Side-chain changes in a minibinder against a DUF2760 domain-containing protein

The starting design was an 85-residue minibinder that laid its beta strands against helices and loops of a DUF2760 domain-containing protein. All structures and outcomes here were computed, and none was checked by experiment.

Target sequence: MTDMNPGFFGRIGIAFGVFFGVLGNAAFAGRVQRLREAPEAPDFAPETPKPAAAPVEPAPAPVPPAPSALTEASPVAALQLLGLLQRDARFIDFVEEDIVNYSDADIGAAARLVHDGCRAVLREHFTVKPVRSEAEGSRITLQEGFDASAVRLTGNVVGKAPFNGSISHRGWKVEDTRLPKLAPSHDASIVAPAEVEL

Starting design: SDDRDRKLRYWFPISVDGLRIWVFIYKDRDGRFHFHFSPGEPVEVRFRDGVLRFRYKGHRWDIRVRAEEDDGRVRLRYRIRREDD

On binder strand 1, L8 touched target A109 and L113, W11 lay among target R90, D93, F94, E97 and A110, and P13 met target E97. On strand 2, R20 formed a salt bridge with target E97, W22 hydrogen-bonded to target E97 and Y102, and F24 covered target D106, A109 and A110. From strand 3, H36 and S38 hydrogen-bonded to target D106, while P39 rested on target Y102. On strand 7, R73, R75 and R79 met target D88, E195 and E197, respectively. Every change below was in the binder, and each candidate was compared with the best design so far.

H36K ranked about the same as the start and was not kept. The histidine's hydrogen bond to target D106 became a lysine salt bridge, and binder R73 picked up packing against target D88. Either side chain seemed a suitable partner for D106.

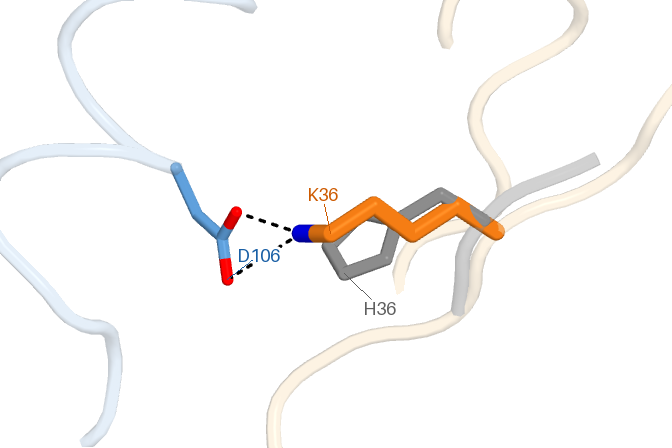
Binder change H36K beside target D106, with the old side chain gray, the new one orange and the target blue. The close-ups each come from a single predicted structure, whose polar contacts are dashed; the discussion ignores those that don't recur across predictions.

F12N/F24Y/R75P was strongly disfavored by the calculation, which gave no reliable placement on the target. Binder F12 had only grazed target R90, but tyrosine added a hydroxyl to the ring covering target A109 and A110. Proline removed the charge that had paired with target E195 and may have distorted strand 7. These effects could not be separated.

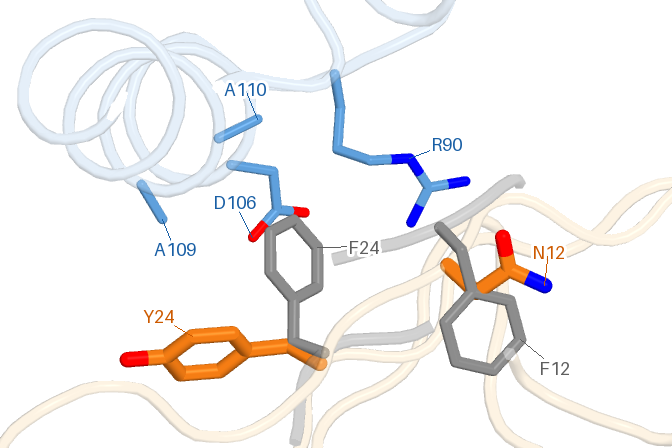
F24Y and F12N overlaid on the earlier pose, with target R90, D106, A109 and A110.

F24N alone ranked far worse. The phenyl ring had lain over target D106, A109 and A110, and with asparagine the binder's position became uncertain. Alanines leave a shallow nonpolar patch on a helix, which a small polar amide probably covered poorly.

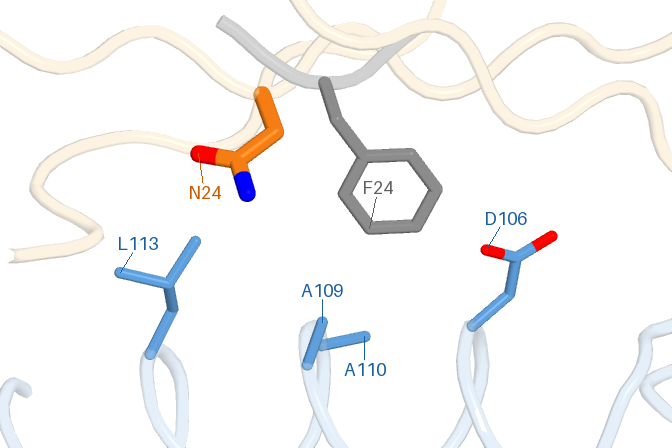
F24N with target D106, A109, A110 and L113.

H36L/Y78F was much less likely to bind, by the model, and yielded no trustworthy complex. Leucine could not replace the histidine's hydrogen bond to target D106, whereas binder Y78 had only brushed target E197. A nonpolar group beside the aspartate was a plausible cause, though neither change was tested alone.

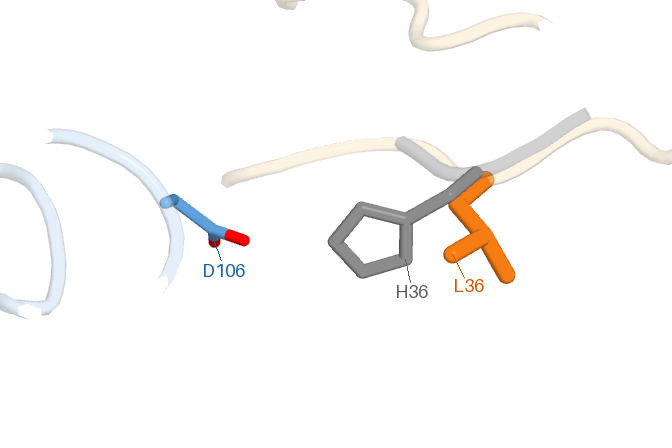
H36L overlaid on the earlier pose, with target D106.

W11L/S38F/R77V was computed to be highly unfavorable, leaving the new contacts unknown. Leucine offered less surface than the tryptophan that had spanned target R90, F94 and A110, and phenylalanine lacked the serine hydroxyl that had bonded to target D106. Binder R77 had made only marginal contact with target E195 and E197. Any of the three could have contributed.

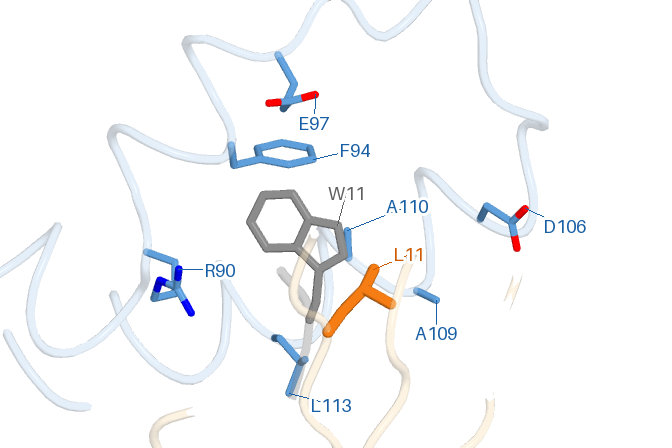
W11L overlaid on the earlier pose, with target residues including R90, F94, E97 and A110.

With F24V/R75D/R79G, the design ranked far worse and could not be placed reliably. Valine shrank the cover over the target alanines, aspartate put a negative charge where arginine had paired with target E195, and glycine removed the side chain that had reached target E197 and L198. Lost packing and charge repulsion may both have mattered.

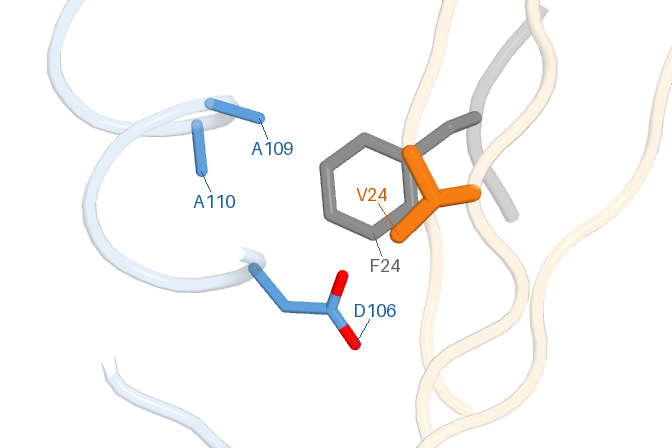
F24V with target D106, A109 and A110.

Y10I/W11V was heavily disfavored by the calculation, with no dependable binding geometry. Binder Y10 had hardly touched target L113, while W11 had packed broadly and made a backbone hydrogen bond with target R90. Losing the large indole was the likelier problem, although the pair did not isolate it.

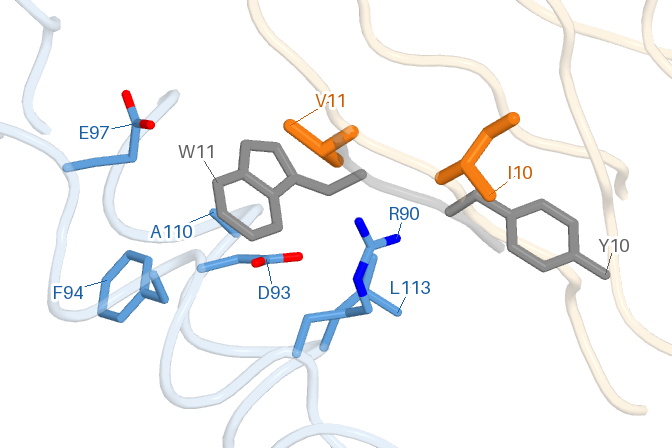
W11V and Y10I overlaid on the earlier pose, with target R90, D93, F94, E97, A110 and L113.

F24L made binding far less likely, by the model, and left the docking uncertain. Since leucine is also nonpolar, hydrophobicity alone was apparently insufficient. The helix surface at target D106, A109 and A110 seemed to suit the broad, flat face of phenylalanine.

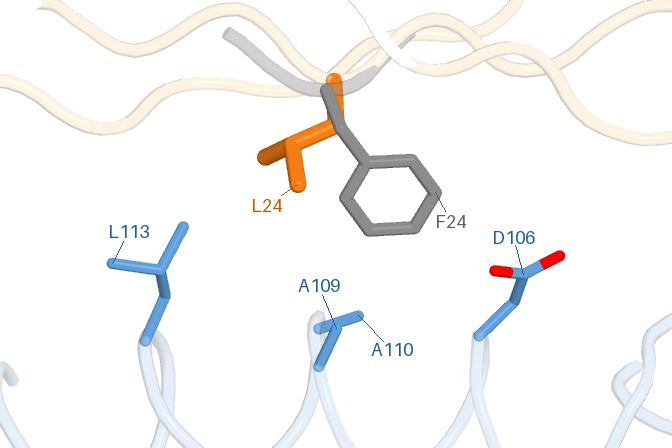
F24L overlaid on the earlier pose, with target D106, A109, A110 and L113.

G40A/D62R ranked better and became the best design so far. Binder G40, in a loop, had made no steady contact, but alanine rested against target Y102. Position 62 on strand 6 had no lasting target contact before or after. The methyl group on the tyrosine was the visible gain, though extra positive charge might also have suited this acidic site. The improvement came despite binder H36 losing its hydrogen bond to target D106 and S38 losing its packing there.

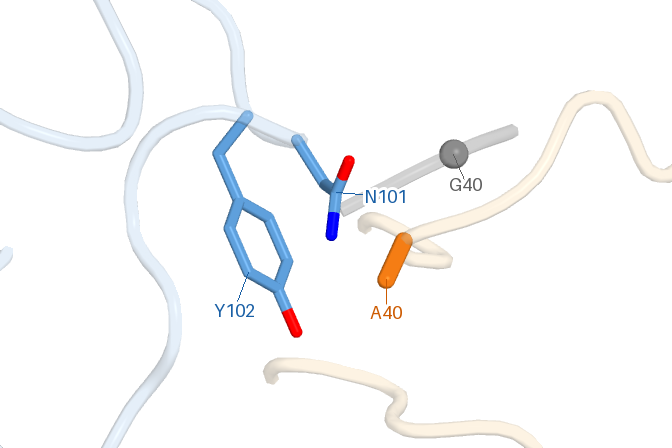
G40A with target N101 and Y102, the old binder overlaid on the new pose.

On that background, R20Y was computed to be very unfavorable. Arginine had formed a salt bridge with target E97, and no convincing complex emerged with tyrosine. This single change suggested that the site needed the positive charge, or could not accommodate a rigid ring.

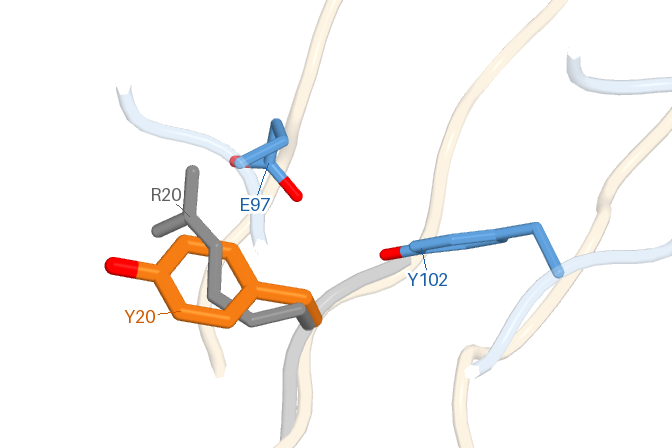
R20Y overlaid on the earlier pose, with target E97 and Y102.

R20L/R73M/Y78I ranked far worse, and its placement was unresolved. Leucine gave up the salt bridge to target E97, consistent with a need for charge at binder position 20. Methionine removed the pairing with target D88, along with a possible repulsion from target R87, while binder Y78 had been peripheral. No single change could be blamed.

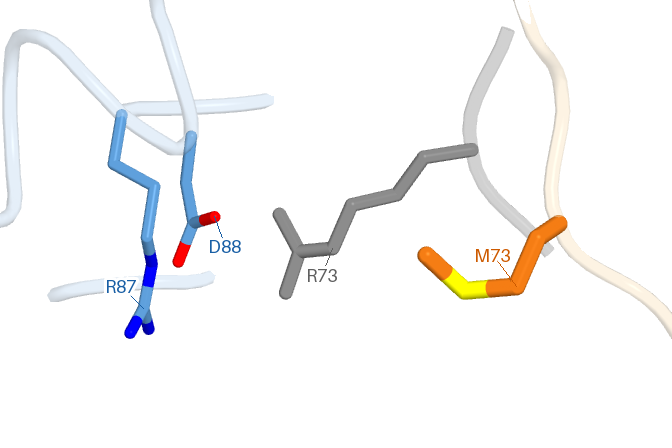
R73M overlaid on the earlier pose, with target R87 and D88.

F24G/Y78K was computed to be strongly unfavorable and settled into no clear arrangement. Glycine left no side chain to cover target A109 and A110, and it also tends to destabilize strands. Any attraction between the new lysine and target E197 was evidently not enough to rescue the pair.

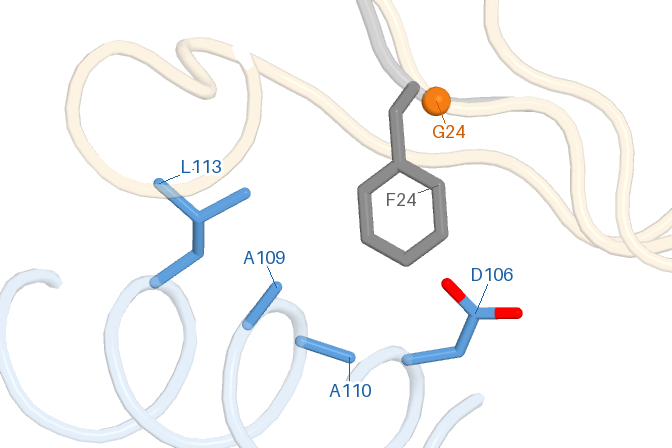
F24G with target D106, A109, A110 and L113.

P13W was favored by the calculation and carried forward. Tryptophan lay against target D93 and E97, just as proline had in the best design so far. Relative to that design, binder L8 gained packing on target A109 and L113, and binder W11 recovered its backbone hydrogen bond with target R90 while leaving target V114. Binder R79 lost its bond to the backbone of target L198. Strand 1 may have seated better, but the contacts at position 13 did not explain the gain.

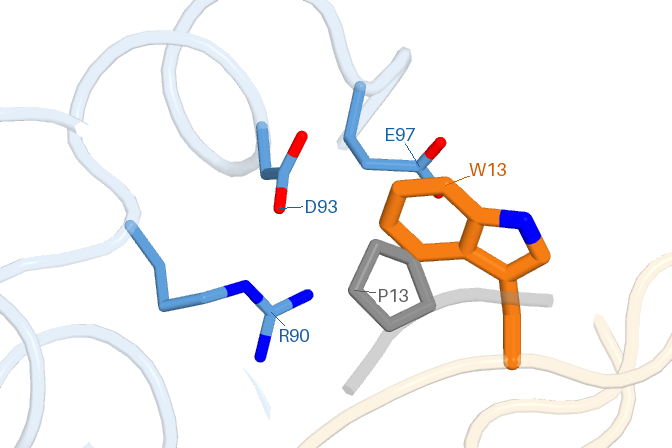
P13W with target R90, D93 and E97.

L8F/W22R was far less likely to bind, by the model, and produced no credible complex. Binder W22 had hydrogen-bonded to target E97 and Y102 while nestling against target I99, I107 and A110. A flexible, charged arginine probably filled that partly nonpolar hollow poorly, despite the acids nearby. Phenylalanine might also have crowded target A109 and L113, where leucine had fitted, so the cause remained open.

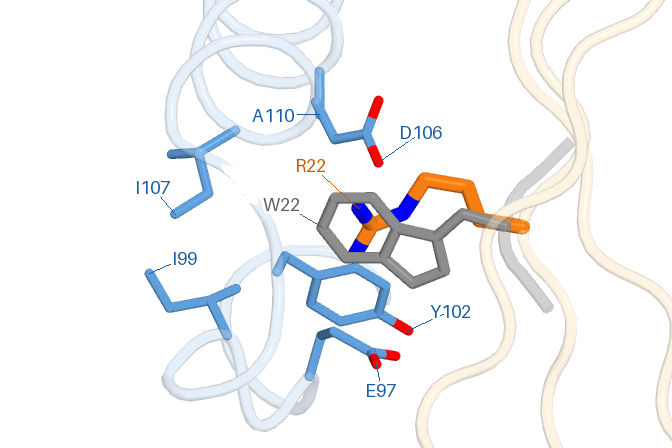
W22R with target E97, I99, Y102, D106, I107 and A110.

R9V/F12Q/W13P ranked better and became the best design so far, even though it reversed P13W. Valine lightly touched target L113, where arginine had made no steady contact. Glutamine kept the packing on target R90, and proline kept that on target D93 and E97. Elsewhere, binder Y10 reached target R90, and binder R79 regained target E197 and the L198 backbone. With proline restored, the advantage over the G40A/D62R design lay with R9V/F12Q, in unknown shares.

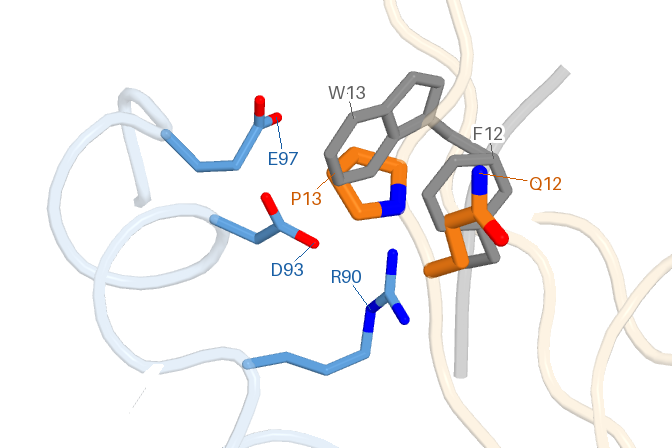
W13P and F12Q with target R90, D93 and E97.

The calculation strongly disfavored W11L/F24R/P39V and could not position it with any certainty. It removed two rings that had shared target A110, shrinking the side chain against target F94 and putting a charge over the alanine patch. Binder P39 had only skimmed target N101 and Y102, so the lost aromatics were the likelier cause.

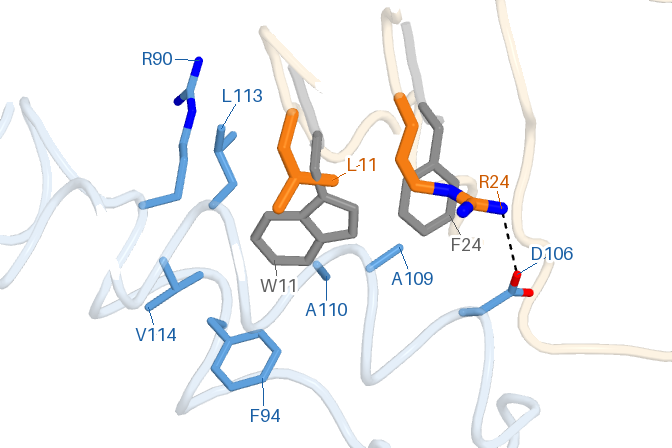
W11L and F24R with target residues including R90, F94, D106, A109 and A110.

F24N/A40L ranked far worse and was dropped. Asparagine hydrogen-bonded to the backbone of target D106 but no longer covered A109 and A110, and leucine failed to keep alanine's contact with target N101 and Y102. Binder W22 also lost its hydrogen bond to target E97 and its packing on I99, and new contacts such as binder Y26 on target A109 did not compensate. F24N had already been costly alone, so the share of A40L was unclear.

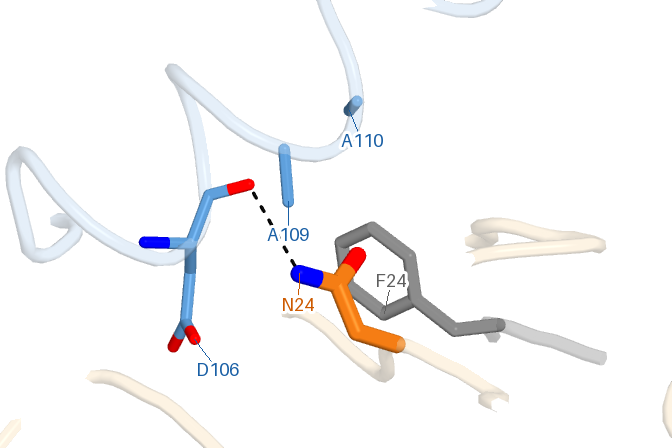
F24N with target D106, A109 and A110.

The best design overall carried R9V/F12Q/G40A/D62R. It ranked far better than the start, and its interface was predicted with confidence.

Final design: SDDRDRKLVYWQPISVDGLRIWVFIYKDRDGRFHFHFSPAEPVEVRFRDGVLRFRYKGHRWRIRVRAEEDDGRVRLRYRIRREDD

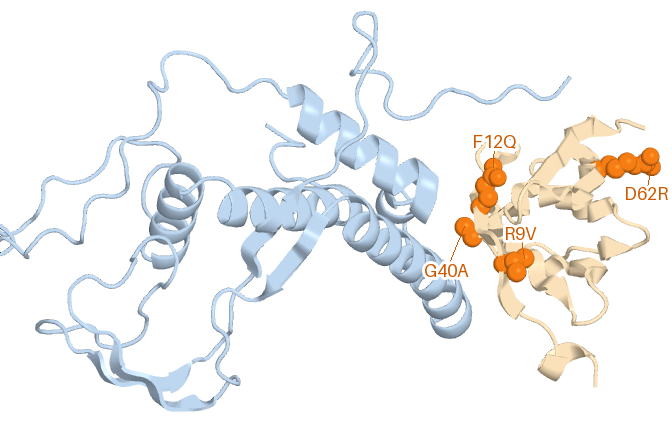
The final complex, with the target pale blue, the binder pale orange and the side chains that differ from the start as orange spheres.

The predictions favored an aromatic center on the binder: W11 spanning target R90, F94 and A110, W22 between target E97, Y102 and I107, and F24 flat on target A109 and A110. The evidence was firmest for F24, where leucine and asparagine each ranked far worse alone; the tryptophans were replaced only alongside other changes. Around that center, the calculation preferred partners for the target's acids, with arginine at binder position 20 for E97, and histidine or lysine at 36 and serine at 38 for D106. Arginines on binder strand 7 also seemed useful, and R77 and R79 both paired with target E197 in the final design.

The retained gains came in pairs, away from the center: a small alanine at binder position 40 against target Y102 together with D62R, and valine at 9 together with glutamine at 12 beside target R90. By these predictions, the things to avoid were shrinking or charging the central aromatics, removing the positive charge at position 20 and, less certainly, putting nonpolar side chains at 36 and 38 or an acid opposite target E195.